# Fitting a nanobody to a UBP-type domain

How does a protein loop grip a surface where oily and charged groups sit side by side? Our target, a UBP-type domain-containing protein from Actinomycetes, presents exposed tryptophans among acids and arginines. A binder has to cover the rings without stranding the charges.

The target sequence: MSECVHVAELPRPEPDPLSETCRECAADGTHPVQLRLCLACGHVGCCDSSVGRHATGHFRSTGHAVMRSFERGESWRWCFADGSIV

The starting nanobody: QVQLQESGGGLVQAGGSLRLSCAASRSHWEVIMWNWYRQPPGMQRELVATIEENGNTNYADSVKGRFTISRDRARNTVYLQMNSLKPEDTGVYYCNALFLDRGYYDPLTYWGQGTQVTVSS

The predicted pose of the binder on its target:
């Protein structure tokens, strides 16, 4: 029986979002298509359909592998390292 | 662009059954998860059932044992079999899917337009 090791390392409770939207997009003057919440630290970044791909960038720079949808009504989590739903 | 189209909603008496379908337009992307949500009258949308690419399923407690999610990979279609329907099951049912496109590292999400389910007593 195995779980994603990155999920096991997550803080409990889930961090508060650090912003309501992607601050990198605001700084770049670009539009976030969908938002993602980093479950390690609360970073809010834009999805890969966005010009900035800031959630992916956050994973690459910090190693924080697990995020969830930050879209209203969605309830899924993703591990960037495993490339899978967790 | 991917489009999701729900069908199979309607009016049914309590105790009855309905089968919802949701078909994705032709796509070379892989569906990694299908979801069914519902929005009861005057309430927020709630998750009903999930099926992941690996076949794992999850259900809301209120529908366990009565609803079954399944999929047909060849037709890019997900189903929701709803048995022993109750008036509380009334609402608009939405299909939601997560796709992973080549060159992308997080999923893309899409929603259907919804199909009405009404369960009369």
């Amino acid at each position: 029986m195995s779980e994603c090791v990155h999920v096991a390392e997550l803080p409990r409770p889930e961090p508060d979002p650090l912003s309501e939207t992607c601050r990198e997009c605001a700084a770049d003057g670009t539009h976030p298509v969908q938002l993602r919440l980093c479950l390690a630290c609360g970073h809010v970044g834009c999805c890969d359909s966005s010009v900035g791909r800031h959630a992916t960038g956050h994973f690459r720079s910090t190693g924080h592998a697990v995020m969830r949808s930050f879209e209203r009504g969605e309830s899924w989590r993703w591990c960037f390292a495993d490339g899978s739903i967790v | 662009q991917v489009q999701l189209q729900e069908s199979g909603g309607g009016l049914v008496q309590a105790g009855g059954s309905l089968r919802l379908s949701c078909a994705a337009s032709r796509s070379h992307w892989e569906v990694i998860m299908w979801n069914w949500y519902r929005q009861p009258p005057g309430m927020q949308r709630e998750l009903v059932a999930t099926i992941e690419e690996n076949g794992n399923t999850n259900y809301a407690d209120s529908v366990k044992g009565r609803f079954t999610i399944s999929r047909d990979r060849a037709r890019n279609t997900v189903y929701l079999q709803m048995n022993s329907l109750k008036p509380e099951d009334t609402g608009v049912y939405y299909c939601n899917a997560l796709f992973l496109d080549r060159g992308y590292y997080d999923p893309l999400t899409y929603w259907g337009q919804g199909t009405q389910v009404t369960v009369s007593s």

All the structures and outcomes here are computed, and none is measured. Numbering runs sequentially along each chain, with no antibody scheme. Mutations are always in the binder, mostly in its CDR3 loop, and each variant is built on and compared with the baseline, the best design so far.

## Asp106Ser and Thr109Ser

We begin in CDR3. Asp106 forms a salt bridge with target Arg36 but lies near target Asp48, while Thr109 hydrogen-bonds to target Gln34 and Glu74.

The variant is predicted to bind more tightly and becomes the baseline. Ser106 gives up the salt bridge, bonds through its backbone to target Asp48 and rests against target Trp78 and Phe80. Ser109 retains bonds to both partners. Relief of acid–acid repulsion may explain the gain, though neither mutation is tested alone.

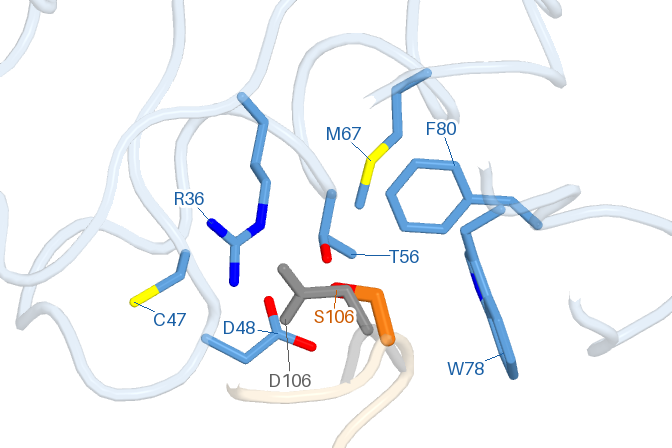
Asp106Ser near target Arg36, Asp48 and Phe80, with the old side chain gray, the new one orange and target residues blue. Dashes in these pictures mark polar contacts in a single prediction; the text follows the consensus of the predictions, so the two can differ.

## Met33Tyr and Asn96Lys

Met33, in CDR1, lies against target Trp76 and Ile85; Asn96, in CDR3, grazes target Glu74.

This pair underperforms in silico. Lys96 reaches the glutamate without forming a salt bridge, and Tyr33 leaves the isoleucine and only brushes the tryptophan. Lost hydrophobic packing is a plausible cost.

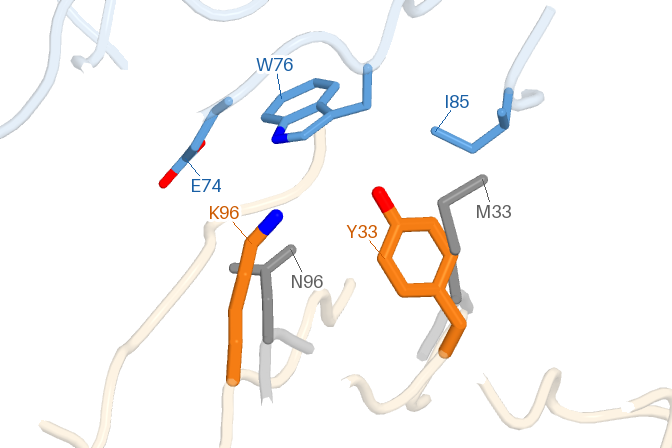
Met33Tyr and Asn96Lys with target Glu74, Trp76 and Ile85.

## Gly103Ala, Tyr104Phe and Leu108Tyr

The backbone of Gly103 bonds to target Arg53. Tyr104 contacts target Asp48, Ser49 and Arg53, and Leu108 touches target Cys47 and Ser49.

Together these mutations are predicted to impair binding. Those contacts survive, and Tyr108 adds target Val33 and Gln34, while binder Leu100 slips off target Trp78. The contacts offer no clear explanation.

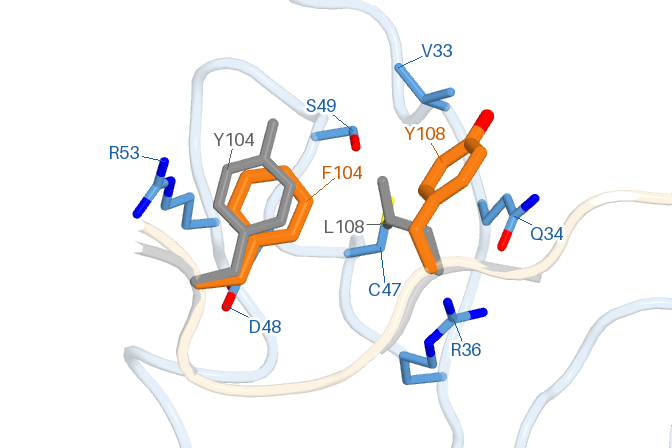
Leu108Tyr and Tyr104Phe near target Gln34, Asp48, Ser49 and Arg53.

## Asn96Leu, Leu98Tyr and Pro107Glu

Asn96 skims target Glu74, and Leu98 rests on target Trp76. Pro107 sits against target Trp76 and Trp78, its backbone bonded to target Arg36.

By the model, this variant is far less likely to bind, and no reliable complex emerges. Swapping a rigid, nonpolar ring for a charge beside the tryptophans is one suspect.

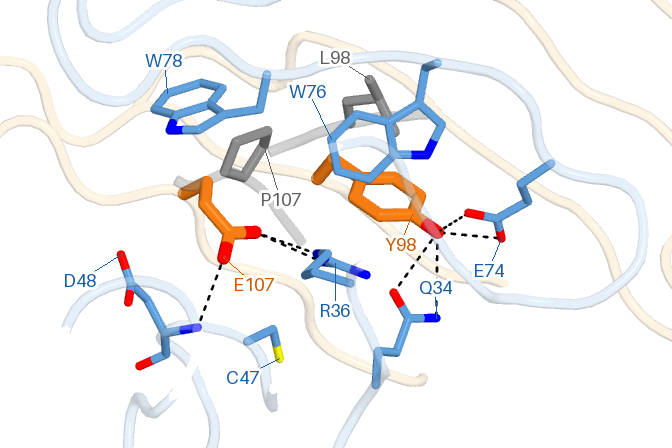
Pro107Glu and Leu98Tyr with target Arg36, Trp76 and Trp78.

## Leu98Tyr and Gly103Asp

Here we alter Leu98, on target Trp76, along with Gly103, whose backbone holds target Arg53.

The variant is predicted to bind more weakly. Tyr98 extends to target Ile85, Asp103 keeps the backbone bond but gains no salt bridge, and binder Leu100 loses target Trp78. The tyrosine may be too bulky, or the loop may prefer glycine's freedom.

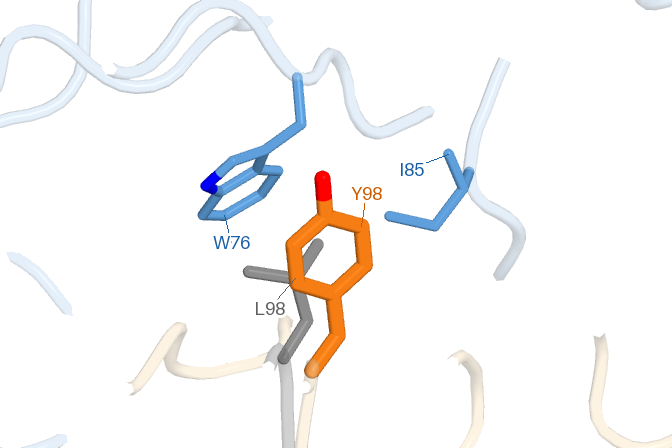
Leu98Tyr beside target Trp76 and Ile85.

## Asn96Leu and Leu108Met

Asn96 has only a glancing contact with target Glu74, and Leu108 lies against target Cys47 and Ser49.

This combination outperforms in silico, and we carry both mutations forward. Leu96 settles against the glutamate, Met108 also reaches target Gln34, and binder Tyr104 and Ser109 gain hydrogen bonds to target Ser49 and Gln34, respectively. The loop may be better seated. Binder Leu100 loses target Trp78 here too, so that loss alone is unlikely to explain the earlier setbacks.

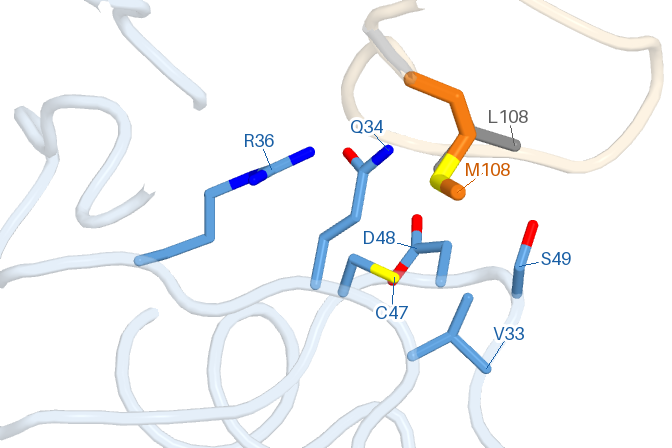
Leu108Met near target Gln34, Cys47 and Ser49.

## Ile32Val, Thr57Ile and Met108Thr

Ile32, in CDR1, touches target Trp78 and Ile85. Thr57, in CDR2, has no lasting partner, and Met108 spans target Gln34, Cys47 and Ser49.

The trio is predicted to improve binding and becomes our baseline. Val32 keeps both contacts, Ile57 remains unengaged, and Thr108 trades packing for a hydrogen bond to target Ser49. Binder Glu52 now meets target Ile85, while Ser109 leaves target Trp76. A compact hydroxyl may suit this polar edge, although the credit cannot be divided.

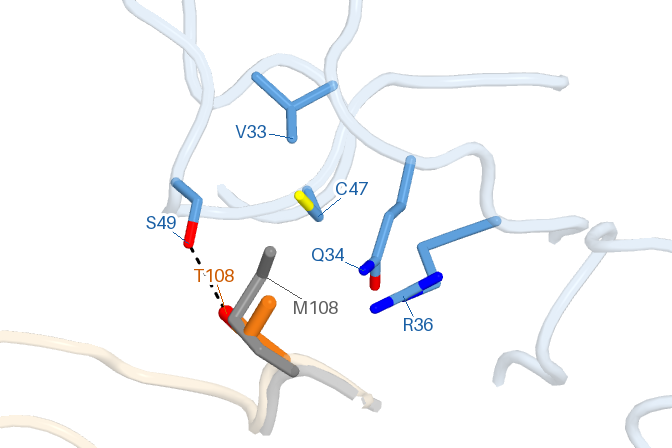
Met108Thr near target Gln34, Cys47 and Ser49.

## Leu98Gln and Tyr110His

Leu98 covers part of target Trp76, whereas Tyr110 only brushes target Ser49.

The predicted binding is much weaker. Gln98 makes just fleeting contacts and His110 has no stable ones. The nanobody shifts, and its framework Tyr37 exchanges hydrogen bonds to target Ser75 for one to target Glu74. A polar amide is probably a poor substitute for leucine against tryptophan.

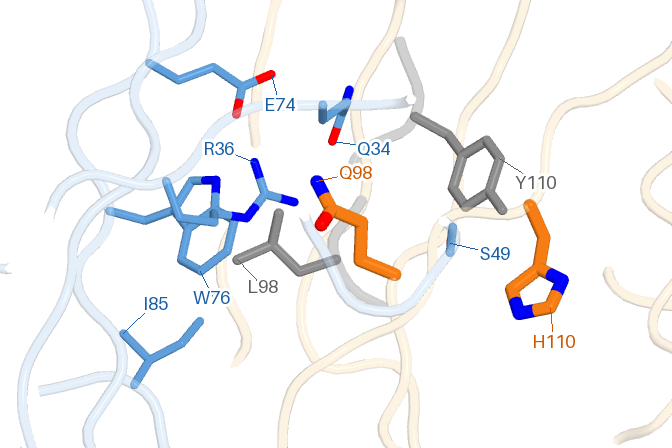
Leu98Gln and Tyr110His with target Ser49, Glu74 and Trp76.

## Glu52Tyr, Tyr104Trp and Ser106Phe

Glu52, in CDR2, touches target Ile85. Tyr104 hydrogen-bonds to target Ser49, and Ser106 sits by target Asp48, Trp78 and Phe80.

This variant is far inferior by the score. Phe106 touches a broad patch, including target Arg36 and Met67, but loses the backbone bond to target Asp48. Tyr52 keeps its contact, while binder Trp104 and Thr108 make no hydrogen bonds to target Ser49. The added bulk may pry polar partners apart.

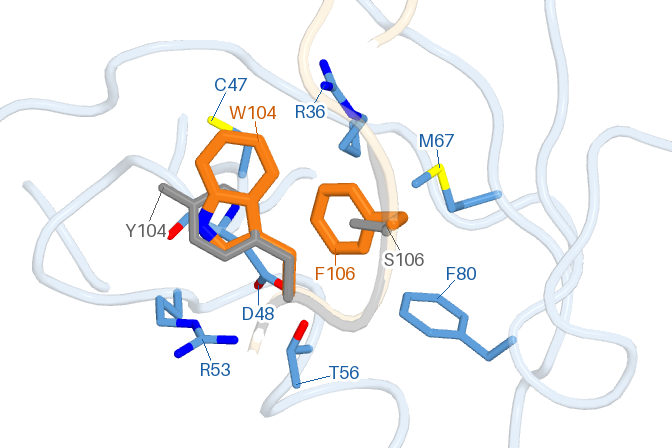
Ser106Phe and Tyr104Trp among target Arg36, Asp48, Arg53 and Phe80.

## Leu96Ile, Pro107Arg and Thr108Ser

Leu96 leans on target Glu74, Pro107 on target Trp76 and Trp78, and Thr108 bonds to target Ser49.

The model finds binding much less likely and settles on no convincing arrangement. Arg107 would bring positive charge near target Arg36 and remove proline's rigidity, either of which could contribute.

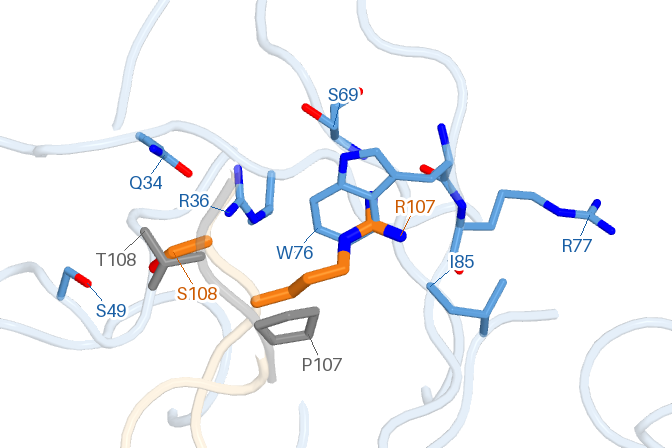
Pro107Arg and Thr108Ser, laid onto the baseline's pose, near target Arg36, Ser49 and Trp76.

## Asn54Gln and Ser109Asn

Asn54, in CDR2, makes no persistent contact; Ser109 hydrogen-bonds to target Gln34 and Glu74.

The pair underperforms badly in silico. Gln54 stays unengaged. Asn109 keeps the backbone bond to target Gln34, but its side chain now bonds to target Arg36 and Glu74. The larger amide may fit less well, though these contacts hardly explain so large a drop.

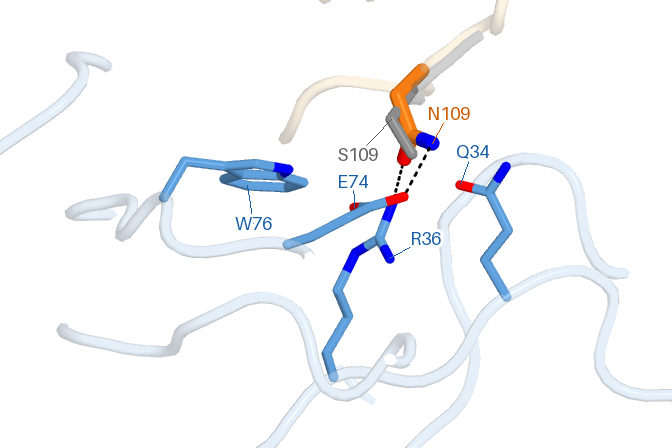
Ser109Asn with target Gln34, Arg36 and Glu74.

## Leu96Phe and Ser109Asp

Both Leu96 and Ser109 contact target Glu74, the serine through a hydrogen bond.

These mutations are predicted to impair binding. Phe96 adds contact with target Trp76, and Asp109 forms a salt bridge with target Arg36 but sits close to target Glu74. As with the original Asp106, a neighboring acid may offset the attraction. Binder Tyr37 also loses its bond to the backbone of target Ser75.

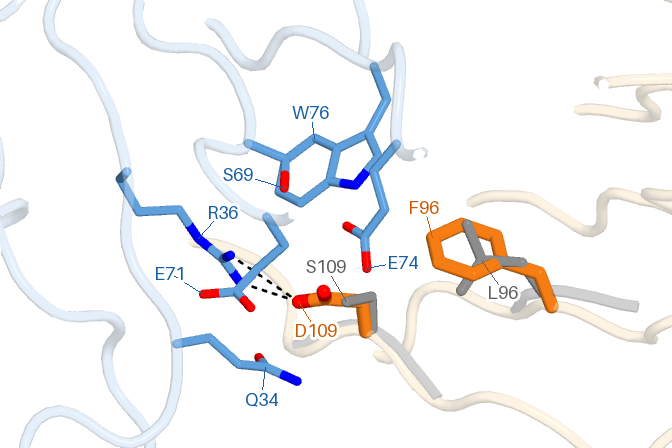
Ser109Asp and Leu96Phe near target Arg36, Glu74 and Trp76.

## Leu98Tyr, Tyr104Pro and Ser106His

Leu98 contacts target Trp76, Tyr104 lies across target Asp48, Ser49 and Arg53, and the Ser106 backbone bonds to target Asp48.

Binding becomes far less likely, by the model, which cannot place the nanobody with confidence. Proline could bend the loop while the other mutations crowd it.

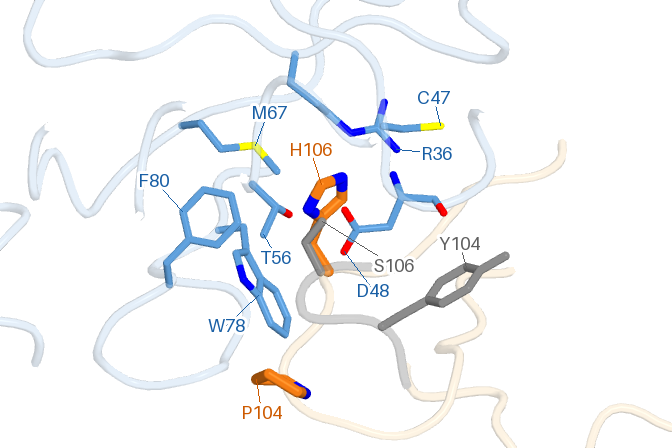
Ser106His and Tyr104Pro near target Asp48, Trp78 and Phe80.

## Leu100Phe and Thr108Glu

In the current baseline, Leu100 touches target Trp78 and Thr108 bonds to target Ser49.

The variant is predicted to bind much more weakly. Both contacts persist, and Glu108 adds target Cys47 and a bond to the backbone of target Asp48. Binder Val32, however, loses target Trp78, perhaps displaced by the larger Phe100.

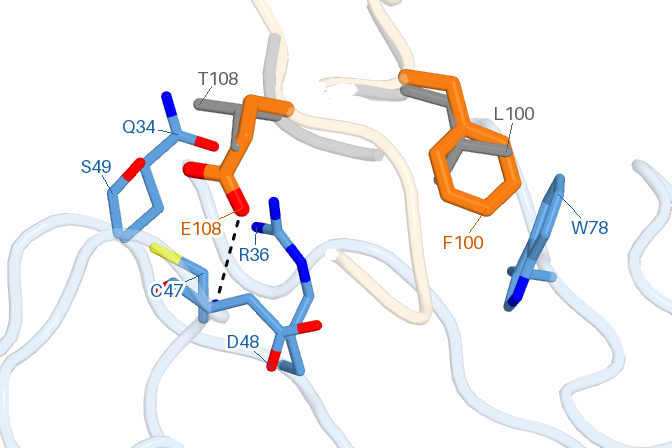
Thr108Glu and Leu100Phe with target Asp48, Ser49 and Trp78.

## Asn54Val, Leu98Tyr and Tyr110His

Asn54 has no regular partner, Leu98 lies on target Trp76, and Tyr110 skims target Ser49.

In silico, this set falls far below the baseline. Val54 and His110 make no lasting contacts. Tyr98 stays on the tryptophan, but binder Met33 leaves it, and Val32 loses target Trp78 and Ile85. The tyrosine may push CDR1 aside.

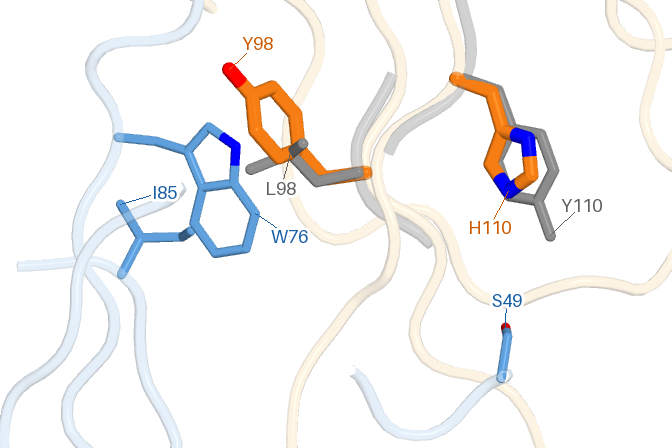
Leu98Tyr and Tyr110His with target Ser49, Trp76 and Ile85.

## Leu96Ile and Pro107Ile

Leu96 meets target Glu74, while Pro107 contacts target Arg36, Trp76 and Trp78.

The variant is markedly inferior by the score. Ile107 preserves proline's contacts, yet Ile96 disengages, binder Gly103 releases target Arg53, and Val32 leaves target Trp78. Proline may therefore shape the loop as well as cover the rings, though Leu96Ile could share the blame.

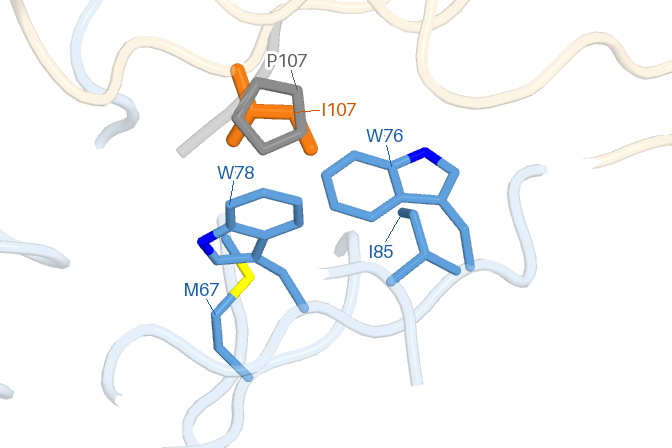
Pro107Ile with target Met67, Trp76, Trp78 and Ile85.

## Tyr105Asn and Pro107Ser

Tyr105 lies against the target's helical Thr56 and Arg60 and its Phe80. It hydrogen-bonds to target Arg60 and, through its backbone, to target Asp48 and Trp78. Pro107 rests on the target's tryptophans.

The pair is predicted to impair binding severely, leaving no dependable complex. Small polar side chains probably cannot replace the packing of these rings.

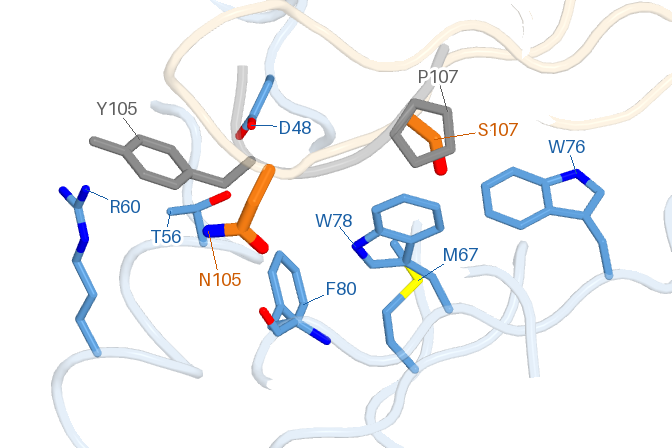
Tyr105Asn and Pro107Ser, laid onto the baseline's pose, near target Arg60, Trp76, Trp78 and Phe80.

## Ser106Met and Pro107Met

Ser106 and Pro107 both touch target Trp78, and their backbones bond to target Asp48 and Arg36, respectively.

This variant is much less likely to bind, by the model, and its placement is uncertain. Long, flexible chains may not reproduce the compact original shape, however hydrophobic they are.

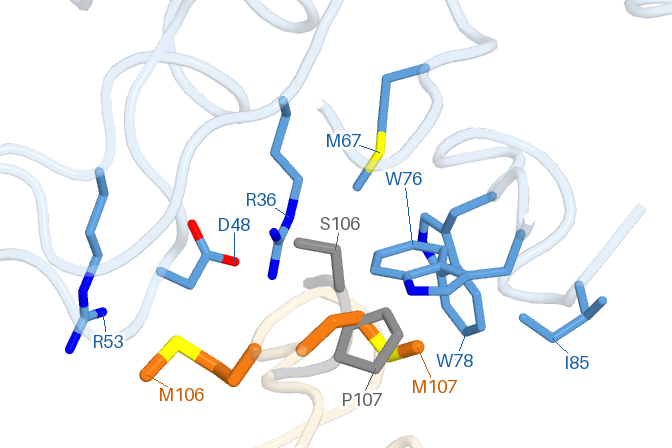
Pro107Met and Ser106Met near target Arg36, Asp48, Trp76 and Trp78.

## Met33Leu and Ser109His

Met33 rests on target Trp76 and Ile85, and Ser109 bonds to target Gln34 and Glu74.

The prediction is for much weaker binding. Leu33 and His109 keep those contacts, and the histidine also reaches target Glu71, but binder Thr108 loses its bond to target Ser49. The ring may nudge its neighbor out of place.

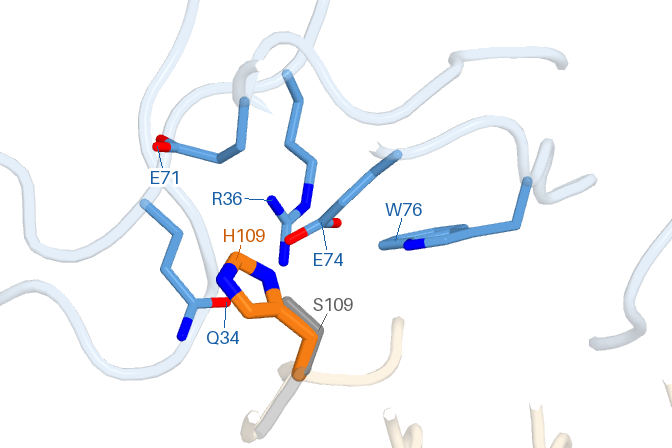
Ser109His with target Gln34, Glu71 and Glu74.

## What this target wants

The best design carries Ile32Val, Thr57Ile, Asn96Leu, Asp106Ser, Leu108Thr and Thr109Ser. It is predicted to bind far more tightly than the start, with a confidently modelled interface.

Its sequence: QVQLQESGGGLVQAGGSLRLSCAASRSHWEVVMWNWYRQPPGMQRELVATIEENGNINYADSVKGRFTISRDRARNTVYLQMNSLKPEDTGVYYCLALFLDRGYYSPTSYWGQGTQVTVSS

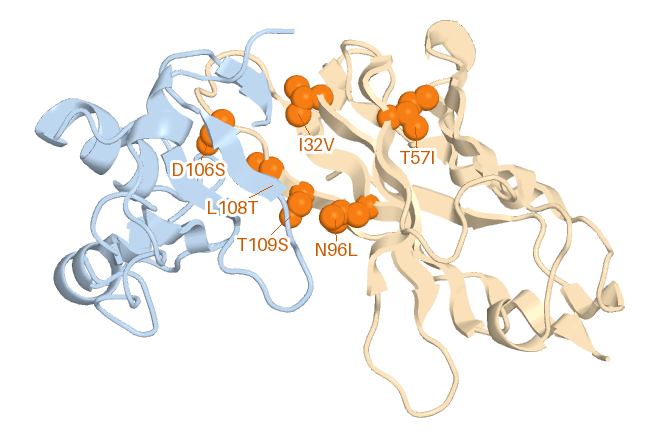
The final complex, with the target pale blue, the binder pale orange and side chains that differ from the start as orange spheres.

The predictions favor aliphatic cover for target Trp76, Trp78 and Ile85, supplied by binder Val32, Met33, Leu98, Leu100 and Pro107. CDR3 carries most of the interface. Its backbone bonds to target Gln34, Arg36, Asp48, Arg53 and Trp78, with glycine at 103, tyrosines at 104 and 105 and proline at 107 all retained.

Small hydroxyl side chains are favored at binder positions 106, 108 and 109, and leucine at 96 beside target Glu74. Framework Tyr37 and Trp111 add hydrogen bonds along target Gly73 to Ser75.

The predictions discourage replacing binder Pro107 or Leu98, enlarging Ser106 or Ser109, and reaching for target Arg36 with an acid that lands beside another acid. Because the mutations come in groups, these preferences remain inferences, but extra contacts repeatedly fail to improve predicted binding when existing ones are disturbed.